Nanobody variants against a Hymenobacter VbhA domain protein

The target was an antitoxin VbhA domain-containing protein from an unclassified Hymenobacter, and the sequence used may be just one domain of it.

Target sequence: MASPEFTPFPPDLPPAERQARLKRQSHVTWGVAIATIAGAAPSPIVLDALQGYIDGEQSLEDLMALYNPSEADTQALAATVRREKFTR

Starting nanobody (VHH): QVQLQESGGGLVQTGGSLRLSCKASGRFFSTDDVAWSRQAPGKQREFVASIDSDGTITYYSGSVKGRFTVSRDNAKETVYLQMNDLKPEDSAVYYCAALELEEEGDQVIGLDYWGRGTQVTVSS

Folding the sequences together gives this model.
């Protein structure tokens, strides 16, 4: 099994923000896994976008507006959105 | 290591129903999210349905929504896929996979385990 590796957190990240990034990363890891199970592993471009979501620099709403959800390489983003909506 | 086994596949006529089961051996299944996928000959594997560890959150692909229902019975360590109103395009090998999320330092990683698959054939 291969999970993508995301950028390590800055060493002085406040504890509350560290926990928030771990939560967002859990949504992304789920979404990537679901897409990979479906045979639609995300492209590097989509992985970079998901890194921005983890870092708090991009909302999932903004990312969905930038990508065509019918494209195979966006399945990880769509699955991440579904997970975030239901694990709040 | 988790071993998954699907069962319940078979031959059924268009409009019929089948229920697939996915069981784990070697560990508790109740802490894992589970997904069903399928693959027909010559086609890419596609996502079918998923269910979270306590059975509260489910997802379905558009092609099966309204016809398939995923559920789980954690006391029996079993996940089910109820397939109703089956169509020939549903014919495929169906796989279950378990997904465990783990924090490792600054990463959340996924560990996935697969079953061997069960054949579903829907005749016209």
């Amino acid at each position: 099994m291969a999970s993508p590796e995301f950028t390590p957190f800055p060493p002085d990240l406040p504890p509350a923000e560290r926990q928030a990034r771990l939560k967002r990363q859990s949504h992304v890891t789920w979404g990537v896994a679901i897409a990979t199970i479906a045979g639609a592993a995300p492209s590097p471009i989509v992985l970079d976008a998901l890194q921005g979501y983890i870092d708090g620099e991009q909302s999932l709403e903004d990312l969905m507006a930038l990508y065509n959800p019918s494209e195979a390489d966006t399945q990880a983003l769509a699955a991440t959105v579904r997970r975030e909506k239901f694990t709040r | 290591q988790v071993q998954l086994q699907e069962s319940g596949g078979g031959l059924v006529q268009t409009g019929g129903s089948l229920r697939l089961s996915c069981k784990a051996s070697g560990r508790f299944f109740s802490t894992d999210d589970v997904a069903w996928s399928r693959q027909a000959p010559g086609k890419q594997r596609e996502f079918v349905a998923s269910i979270d560890s306590d059975g509260t959150i489910t997802y379905y692909s558009g092609s099966v929504k309204g016809r398939f229902t995923v559920s789980r019975d954690n006391a029996k360590e079993t996940v089910y896929l109820q397939m109703n109103d089956l169509k020939p395009e549903d014919s495929a090998v169906y796989y279950c996979a378990a997904l465990e999320l783990e924090e490792e330092g600054d990463q959340v990683i996924g560990l996935d385990y697969w079953g061997r698959g069960t054949q579903v054939t829907v005749s016209s």

The site comprised the target's N-terminal loop from M1 to F9, a helical stretch from R18 to A38, and the helical residues R82, R83 and F86. The nanobody's CDR3 lay along the first two regions, while CDR1 and CDR2 reached W30 and the third. Numbering runs sequentially along each chain, without an antibody scheme. Edited residues are always the nanobody's, and the partners they touch are the target's.

All structures and changes in binding described here were computed from modelled interfaces, and none was measured. Each variant was made from the current lead, initially the starting nanobody, and compared with it.

The first variant was V108->Y in CDR3. The valine rested against L22, Q25 and S26, and its backbone hydrogen-bonded to Q25 and T29. Predicted affinity fell. The variant could not be placed reliably, so its contacts are unknown, but a tyrosine ring may be too large for a spot where the backbone runs so close to the helix.

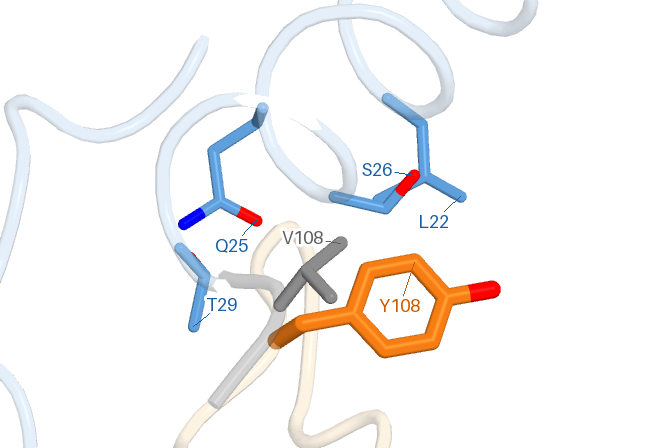
V108->Y beside target L22, Q25, S26 and T29, with the old side chain in gray, the new one in orange and target residues in blue. Throughout, dashed lines are the polar contacts of just the one model drawn; a bond that most other predictions lack is treated as absent in the text.

G105->D + V108->S changed the same valine along with a glycine whose backbone hydrogen-bonded to R18. This pair was predicted to bind much more weakly, again without a trustworthy pose. Serine offers little nonpolar surface, and aspartate restricts a backbone that glycine leaves flexible, so either could have contributed.

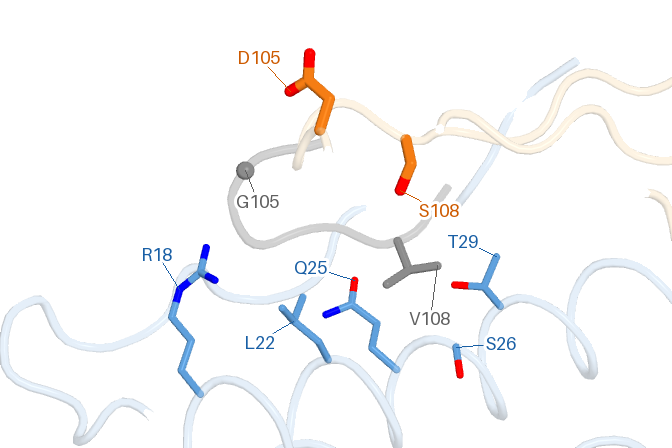
G105->D + V108->S laid onto the earlier design's pose, with target R18, L22, Q25, S26 and T29.

Y59->M + Q107->I involved both ends of the site. Y59 in CDR2 lay against R82 and F86 and hydrogen-bonded to the backbone of R82 and R83, while Q107 in CDR3 touched F6 and bonded to its backbone. The variant came out behind in the prediction. Its placement was uncertain, though neither new side chain could be expected to reproduce those hydrogen bonds.

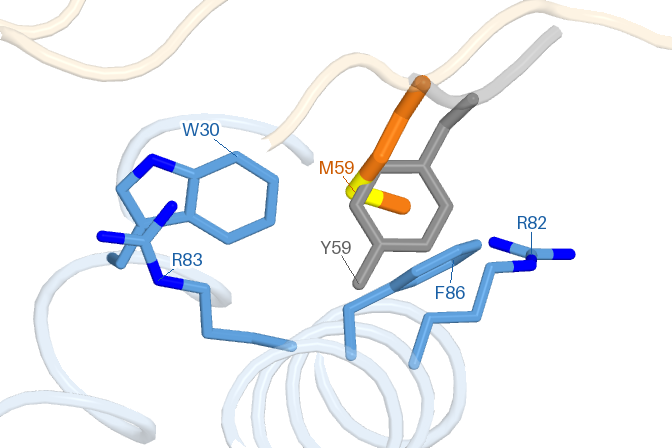
Y59->M with target W30, R82, R83 and F86.

Q107->N changed only the glutamine at F6. The edit was computed to be unfavorable, and the model settled on no dependable arrangement. Asparagine keeps the amide but is one carbon shorter, which suggests that reach to the target's loop mattered.

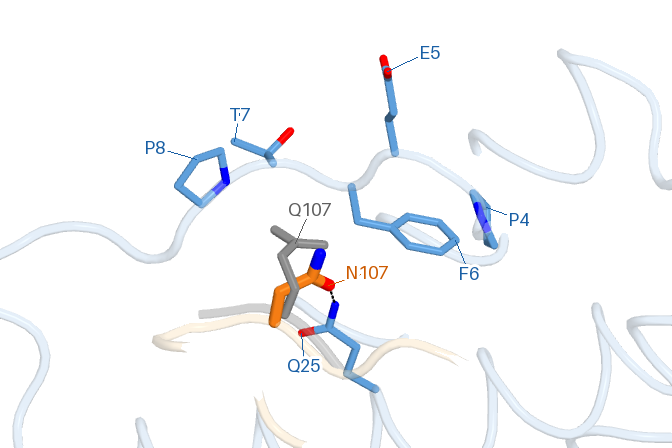
Q107->N with target P4 to P8 and Q25.

L99->I altered a CDR3 leucine that sat against W30 and A33. It was predicted to be tolerated, with no clear change, and was not kept. Isoleucine touched A33, I34 and I37, while nanobody L101 picked up W30 and nanobody S50 lost it. A hydrogen bond to Q25 also passed from nanobody D106 to Q107. The gains and losses appeared to cancel.

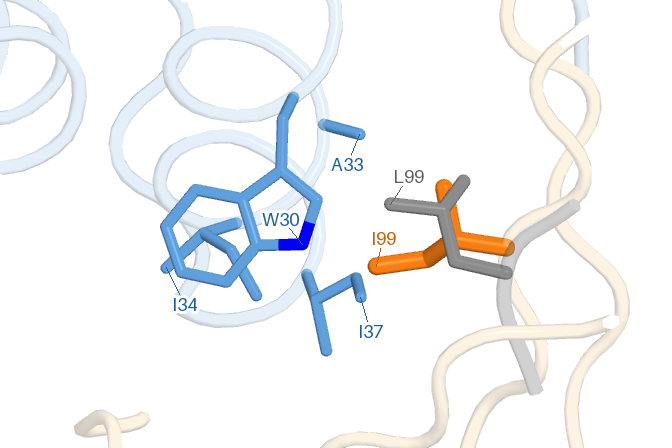
L99->I with target W30, A33, I34 and I37.

Y59->N + D106->S paired the tyrosine at R82, R83 and F86 with a well-connected CDR3 aspartate. D106 formed a salt bridge with R18, touched F9 and hydrogen-bonded to its backbone, and used its own backbone to bond to Q25. Predicted affinity dropped, and the pose was unreliable. Losing the ring, the negative charge or both could have been responsible.

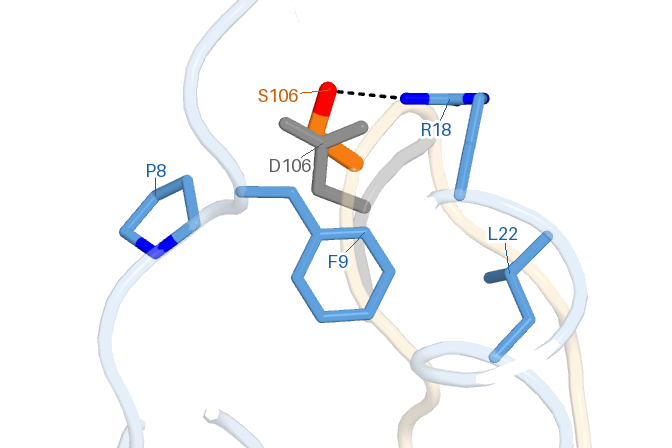
D106->S with target P8, F9, R18 and L22.

D112->I replaced a CDR3 aspartate that touched only M1. The variant was predicted to bind more tightly and became the current lead. Isoleucine settled against A33, T36 and I37, and its backbone hydrogen-bonded to that of M1. Nanobody A35 gained contact with target I37, and nanobody G110 and L111 drew in to S3 and A2, although nanobody S50 lost W30. The likely reason was that this largely nonpolar helix face suited a hydrocarbon side chain better than a carboxylate, which is costly to remove from water.

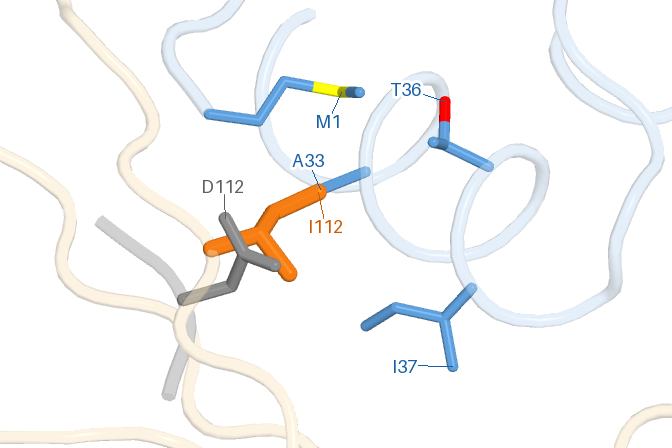
D112->I with target M1, A33, T36 and I37.

Y59->Q was tried on this lead, where the tyrosine's steady contact was with R82. The edit was predicted to be severely damaging. Glutamine still touched R82, so the contacts did not explain the size of the loss. A broad, rigid ring may support the arginine in a way that a flexible chain cannot.

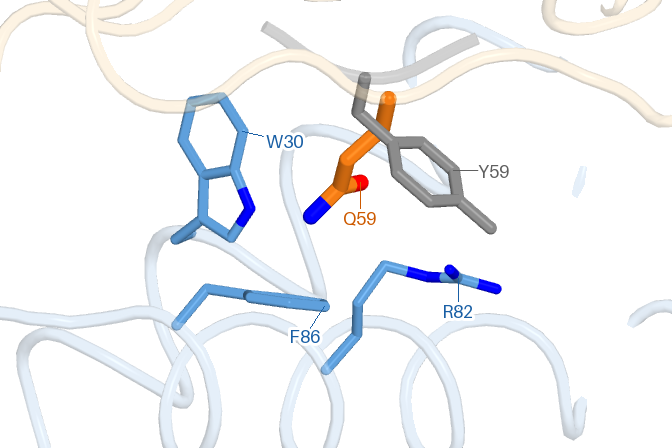
Y59->Q with target W30, R82 and F86.

Y59->D + L101->W + I109->F + G110->E combined that position with three in CDR3. Y59 touched R82, L101 lay against T29 and W30, I109 grazed S3 and T29, and G110 bonded to S3 through its backbone. The set was computed to be unfavorable. D59 gained a salt bridge to R82 and E110 reached T29 and A33, but W101 only brushed S26 and F109 stayed peripheral. Hydrogen bonds from nanobody D33 to W30 and from nanobody I112 to M1 disappeared. The new charge pair evidently did not offset the losses, which could not be assigned to one edit.

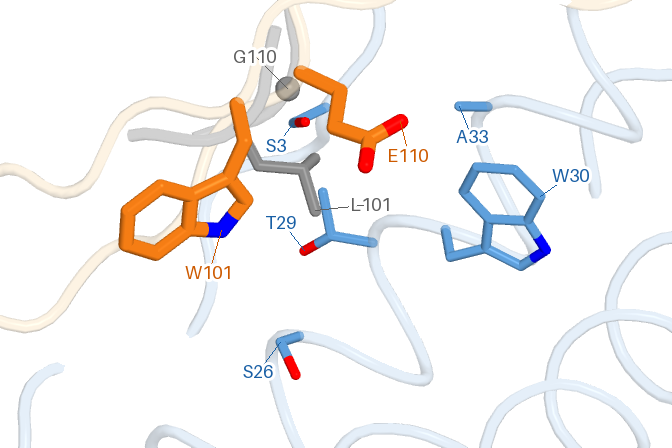
L101->W and G110->E with target S3, S26, T29, W30 and A33.

I57->N + L99->I changed a CDR2 isoleucine that only skimmed F86 and T87, plus the leucine at W30 and A33. Predicted affinity rose, and both edits entered the current lead. N57 made firmer contact with F86, and I99 spanned W30, A33, I34 and I37, though nanobody L111 lost A2 and I112 lost its backbone bond to M1. Wider nonpolar coverage may have helped, as may a polar residue at the edge of the site. L99->I alone had been neutral in the starting design, so it could not simply be given the credit.

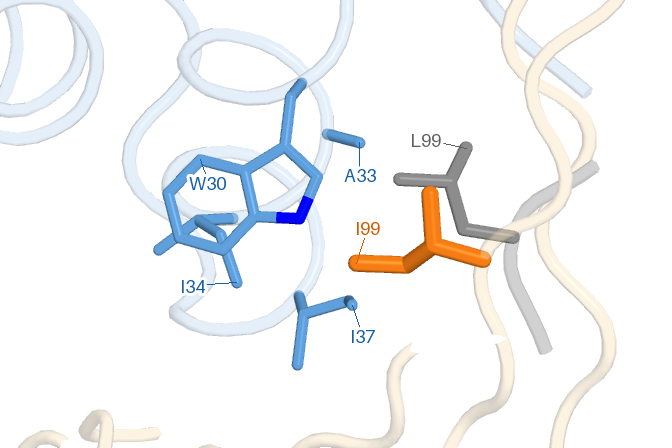
L99->I with target W30, A33, I34 and I37.

Next came N57->K + E102->V + V108->I + I109->T. N57 touched F86, E102 had no steady partner, V108 held its place at Q25, S26 and T29, and I109 lightly met S3 and T29. The variant came out level in the prediction and was set aside. K57 kept F86, V102 and T109 added nothing, and I108 touched L22 and S26 with its backbone bonds intact. Nanobody L101 lost T29. Isoleucine, branched like valine, seemed an acceptable fit at 108.

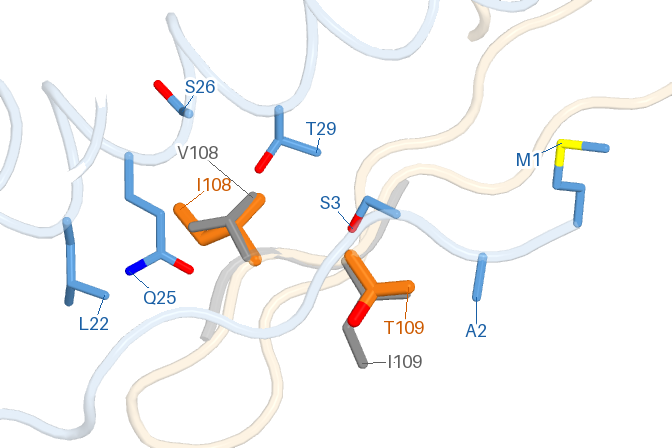
V108->I and I109->T with target M1 to S3, L22, Q25, S26 and T29.

D33->Y + D106->G replaced two aspartates. D33 in CDR1 hydrogen-bonded to W30 and paired with R83, while D106 paired with R18 and bonded to F9 and Q25. The variant was predicted to bind more weakly. Y33 lay against W30 and R83 and hydrogen-bonded to R83, but G106 made only glancing contact with F9 and L22, and nanobody N57 lost F86. Giving up the salt bridges was a plausible cause, though their separate costs were unknown.

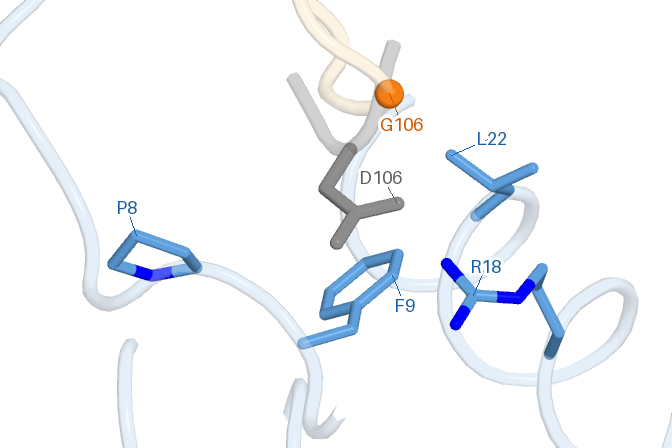
D106->G with target P8, F9, R18 and L22.

D106->I + I112->F changed the aspartate at R18, F9 and Q25 and the isoleucine at A33, T36 and I37. It came out far behind in the prediction. I106 touched P8 and bonded backbone to backbone with F9, but could not pair with R18. F112 kept A33 and T36 and reached M1 and S3, yet left I37. Hydrogen bonds from nanobody Q107 to F6 and V108 to T29 also vanished, suggesting that one or both edits had shifted the loop.

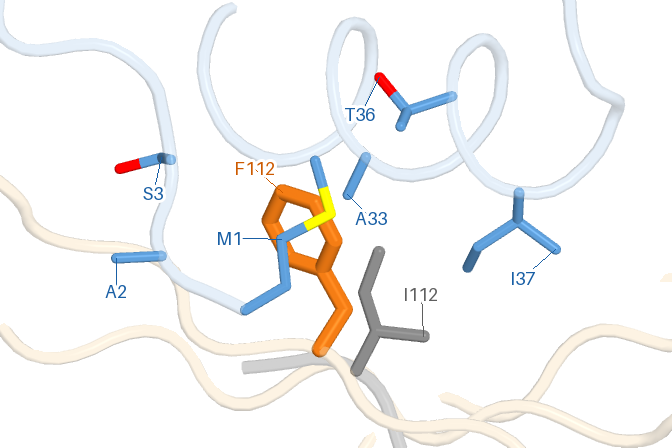
I112->F with target M1 to S3, A33, T36 and I37.

In T56->R + N57->S + E103->Q + Q107->R, the old threonine had no steady partner, N57 touched F86, E103 touched L22, and Q107 bonded to the F6 backbone. Predicted affinity was essentially unchanged, and the current lead stood. R56 remained free, S57 and Q103 kept the same partners, and R107 bonded to the backbone of P4 instead. Nanobody D106 lost its bond to F9, and V108 its side-chain contact with Q25. Arginine's length may have let it find another backbone partner, consistent with a need for reach at 107.

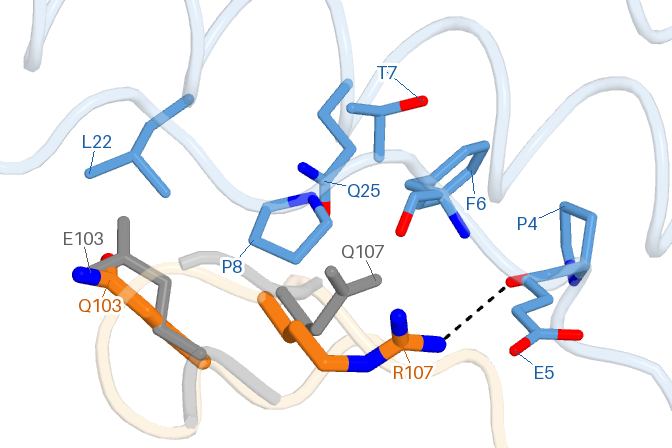
E103->Q and Q107->R with target P4 to P8, L22 and Q25.

I112->L swapped the isoleucine at A33, T36 and I37 for its isomer. It was predicted to be tolerated without benefit, so isoleucine stayed. Leucine retained T36 and I37 but not A33, implying that aliphatic character mattered more here than exact branching.

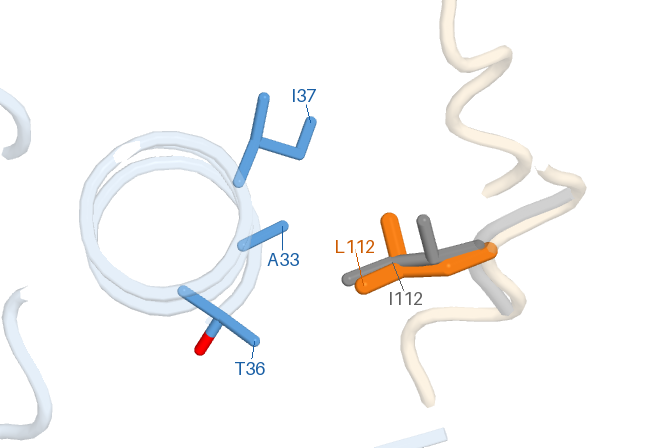
I112->L with target A33, T36 and I37.

T31->R + E100->Y + E102->Y + G110->A changed one CDR1 and two CDR3 residues with no steady target contact, plus a glycine in faint contact with M1, S3 and T29. The combination was predicted to be advantageous and became the current lead. A110 hydrogen-bonded to S3 through its backbone, nanobody L101 lost T29, and the other new residues still had no steady partners. The contacts explained little. Alanine may have steadied the loop, or the more positive net charge may have helped, but no edit was isolated.

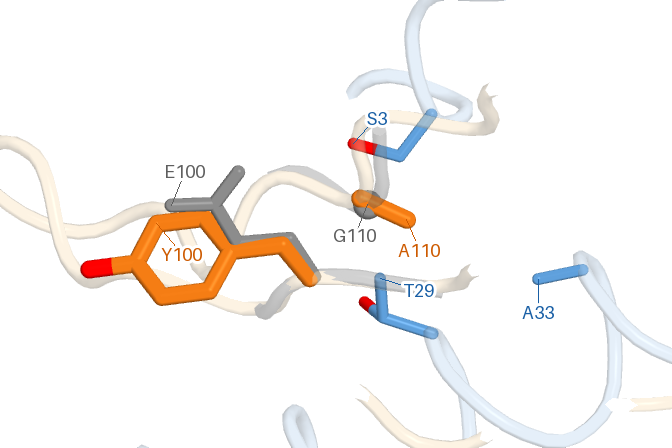
E100->Y and G110->A with target S3, T29 and A33.

N57->S + Q107->D + V108->I + I109->L acted on the asparagine at F86, the glutamine bonded to F6, the valine along L22, Q25, S26 and T29, and the isoleucine grazing S3 and T29. Predicted affinity fell. S57 kept F86, I108 kept its backbone bonds and L109 touched S3, but D107 lost the bond to F6, and nanobody D106 lost its bond to Q25. Since S57 and I108 had each appeared in neutral variants, suspicion fell mainly on aspartate, which is short and cannot normally donate a side-chain hydrogen bond.

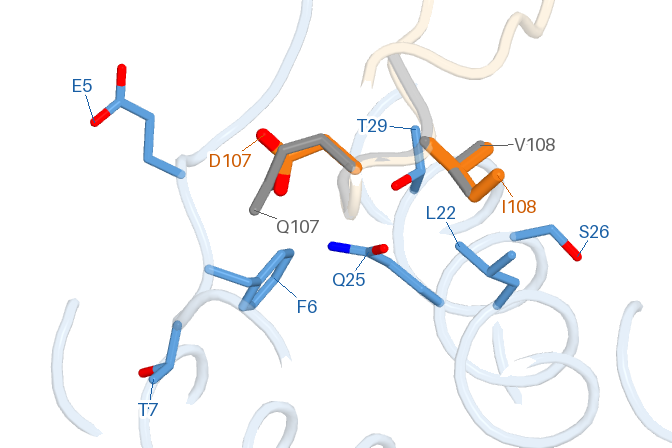
Q107->D and V108->I with target E5 to T7, L22, Q25, S26 and T29.

The best design overall carried T31->R + I57->N + L99->I + E100->Y + E102->Y + G110->A + D112->I. It came out far ahead of the start in the prediction, and its interface was modelled with confidence.

Final nanobody: QVQLQESGGGLVQTGGSLRLSCKASGRFFSRDDVAWSRQAPGKQREFVASIDSDGTNTYYSGSVKGRFTVSRDNAKETVYLQMNDLKPEDSAVYYCAAIYLYEEGDQVIALIYWGRGTQVTVSS

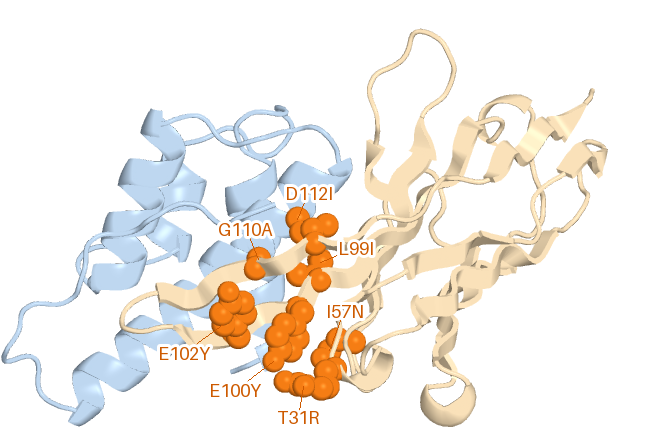
The whole final complex, with the target in pale blue, the nanobody in pale orange and side chains that differ from the start as orange spheres.

For this target, the predictions favored nonpolar cover over the helix face formed by W30, A33, I34, T36 and I37. Isoleucine or leucine served at nanobody positions 99 and 112, supported by L101 and framework F47 and W114, and replacing the aspartate at 112 was the one gain traced to a single edit. They also favored holding CDR3 close to Q25 and T29 with valine, or perhaps isoleucine, at 108, and keeping a long hydrogen-bond donor such as glutamine at 107 for the target's N-terminal backbone.

At the target's arginines, the predictions favored tyrosine at nanobody 59 against R82, aspartate at 106 against R18 and, more tentatively, aspartate at 33 against R83, although both aspartates were changed only alongside other edits. Position 57 accepted several polar side chains, and alanine at 110 belonged to the best combination. The predictions argued against losing the ring at 59 or the charge at 106, shortening the side chain at 107, and placing a bulky aromatic at 108.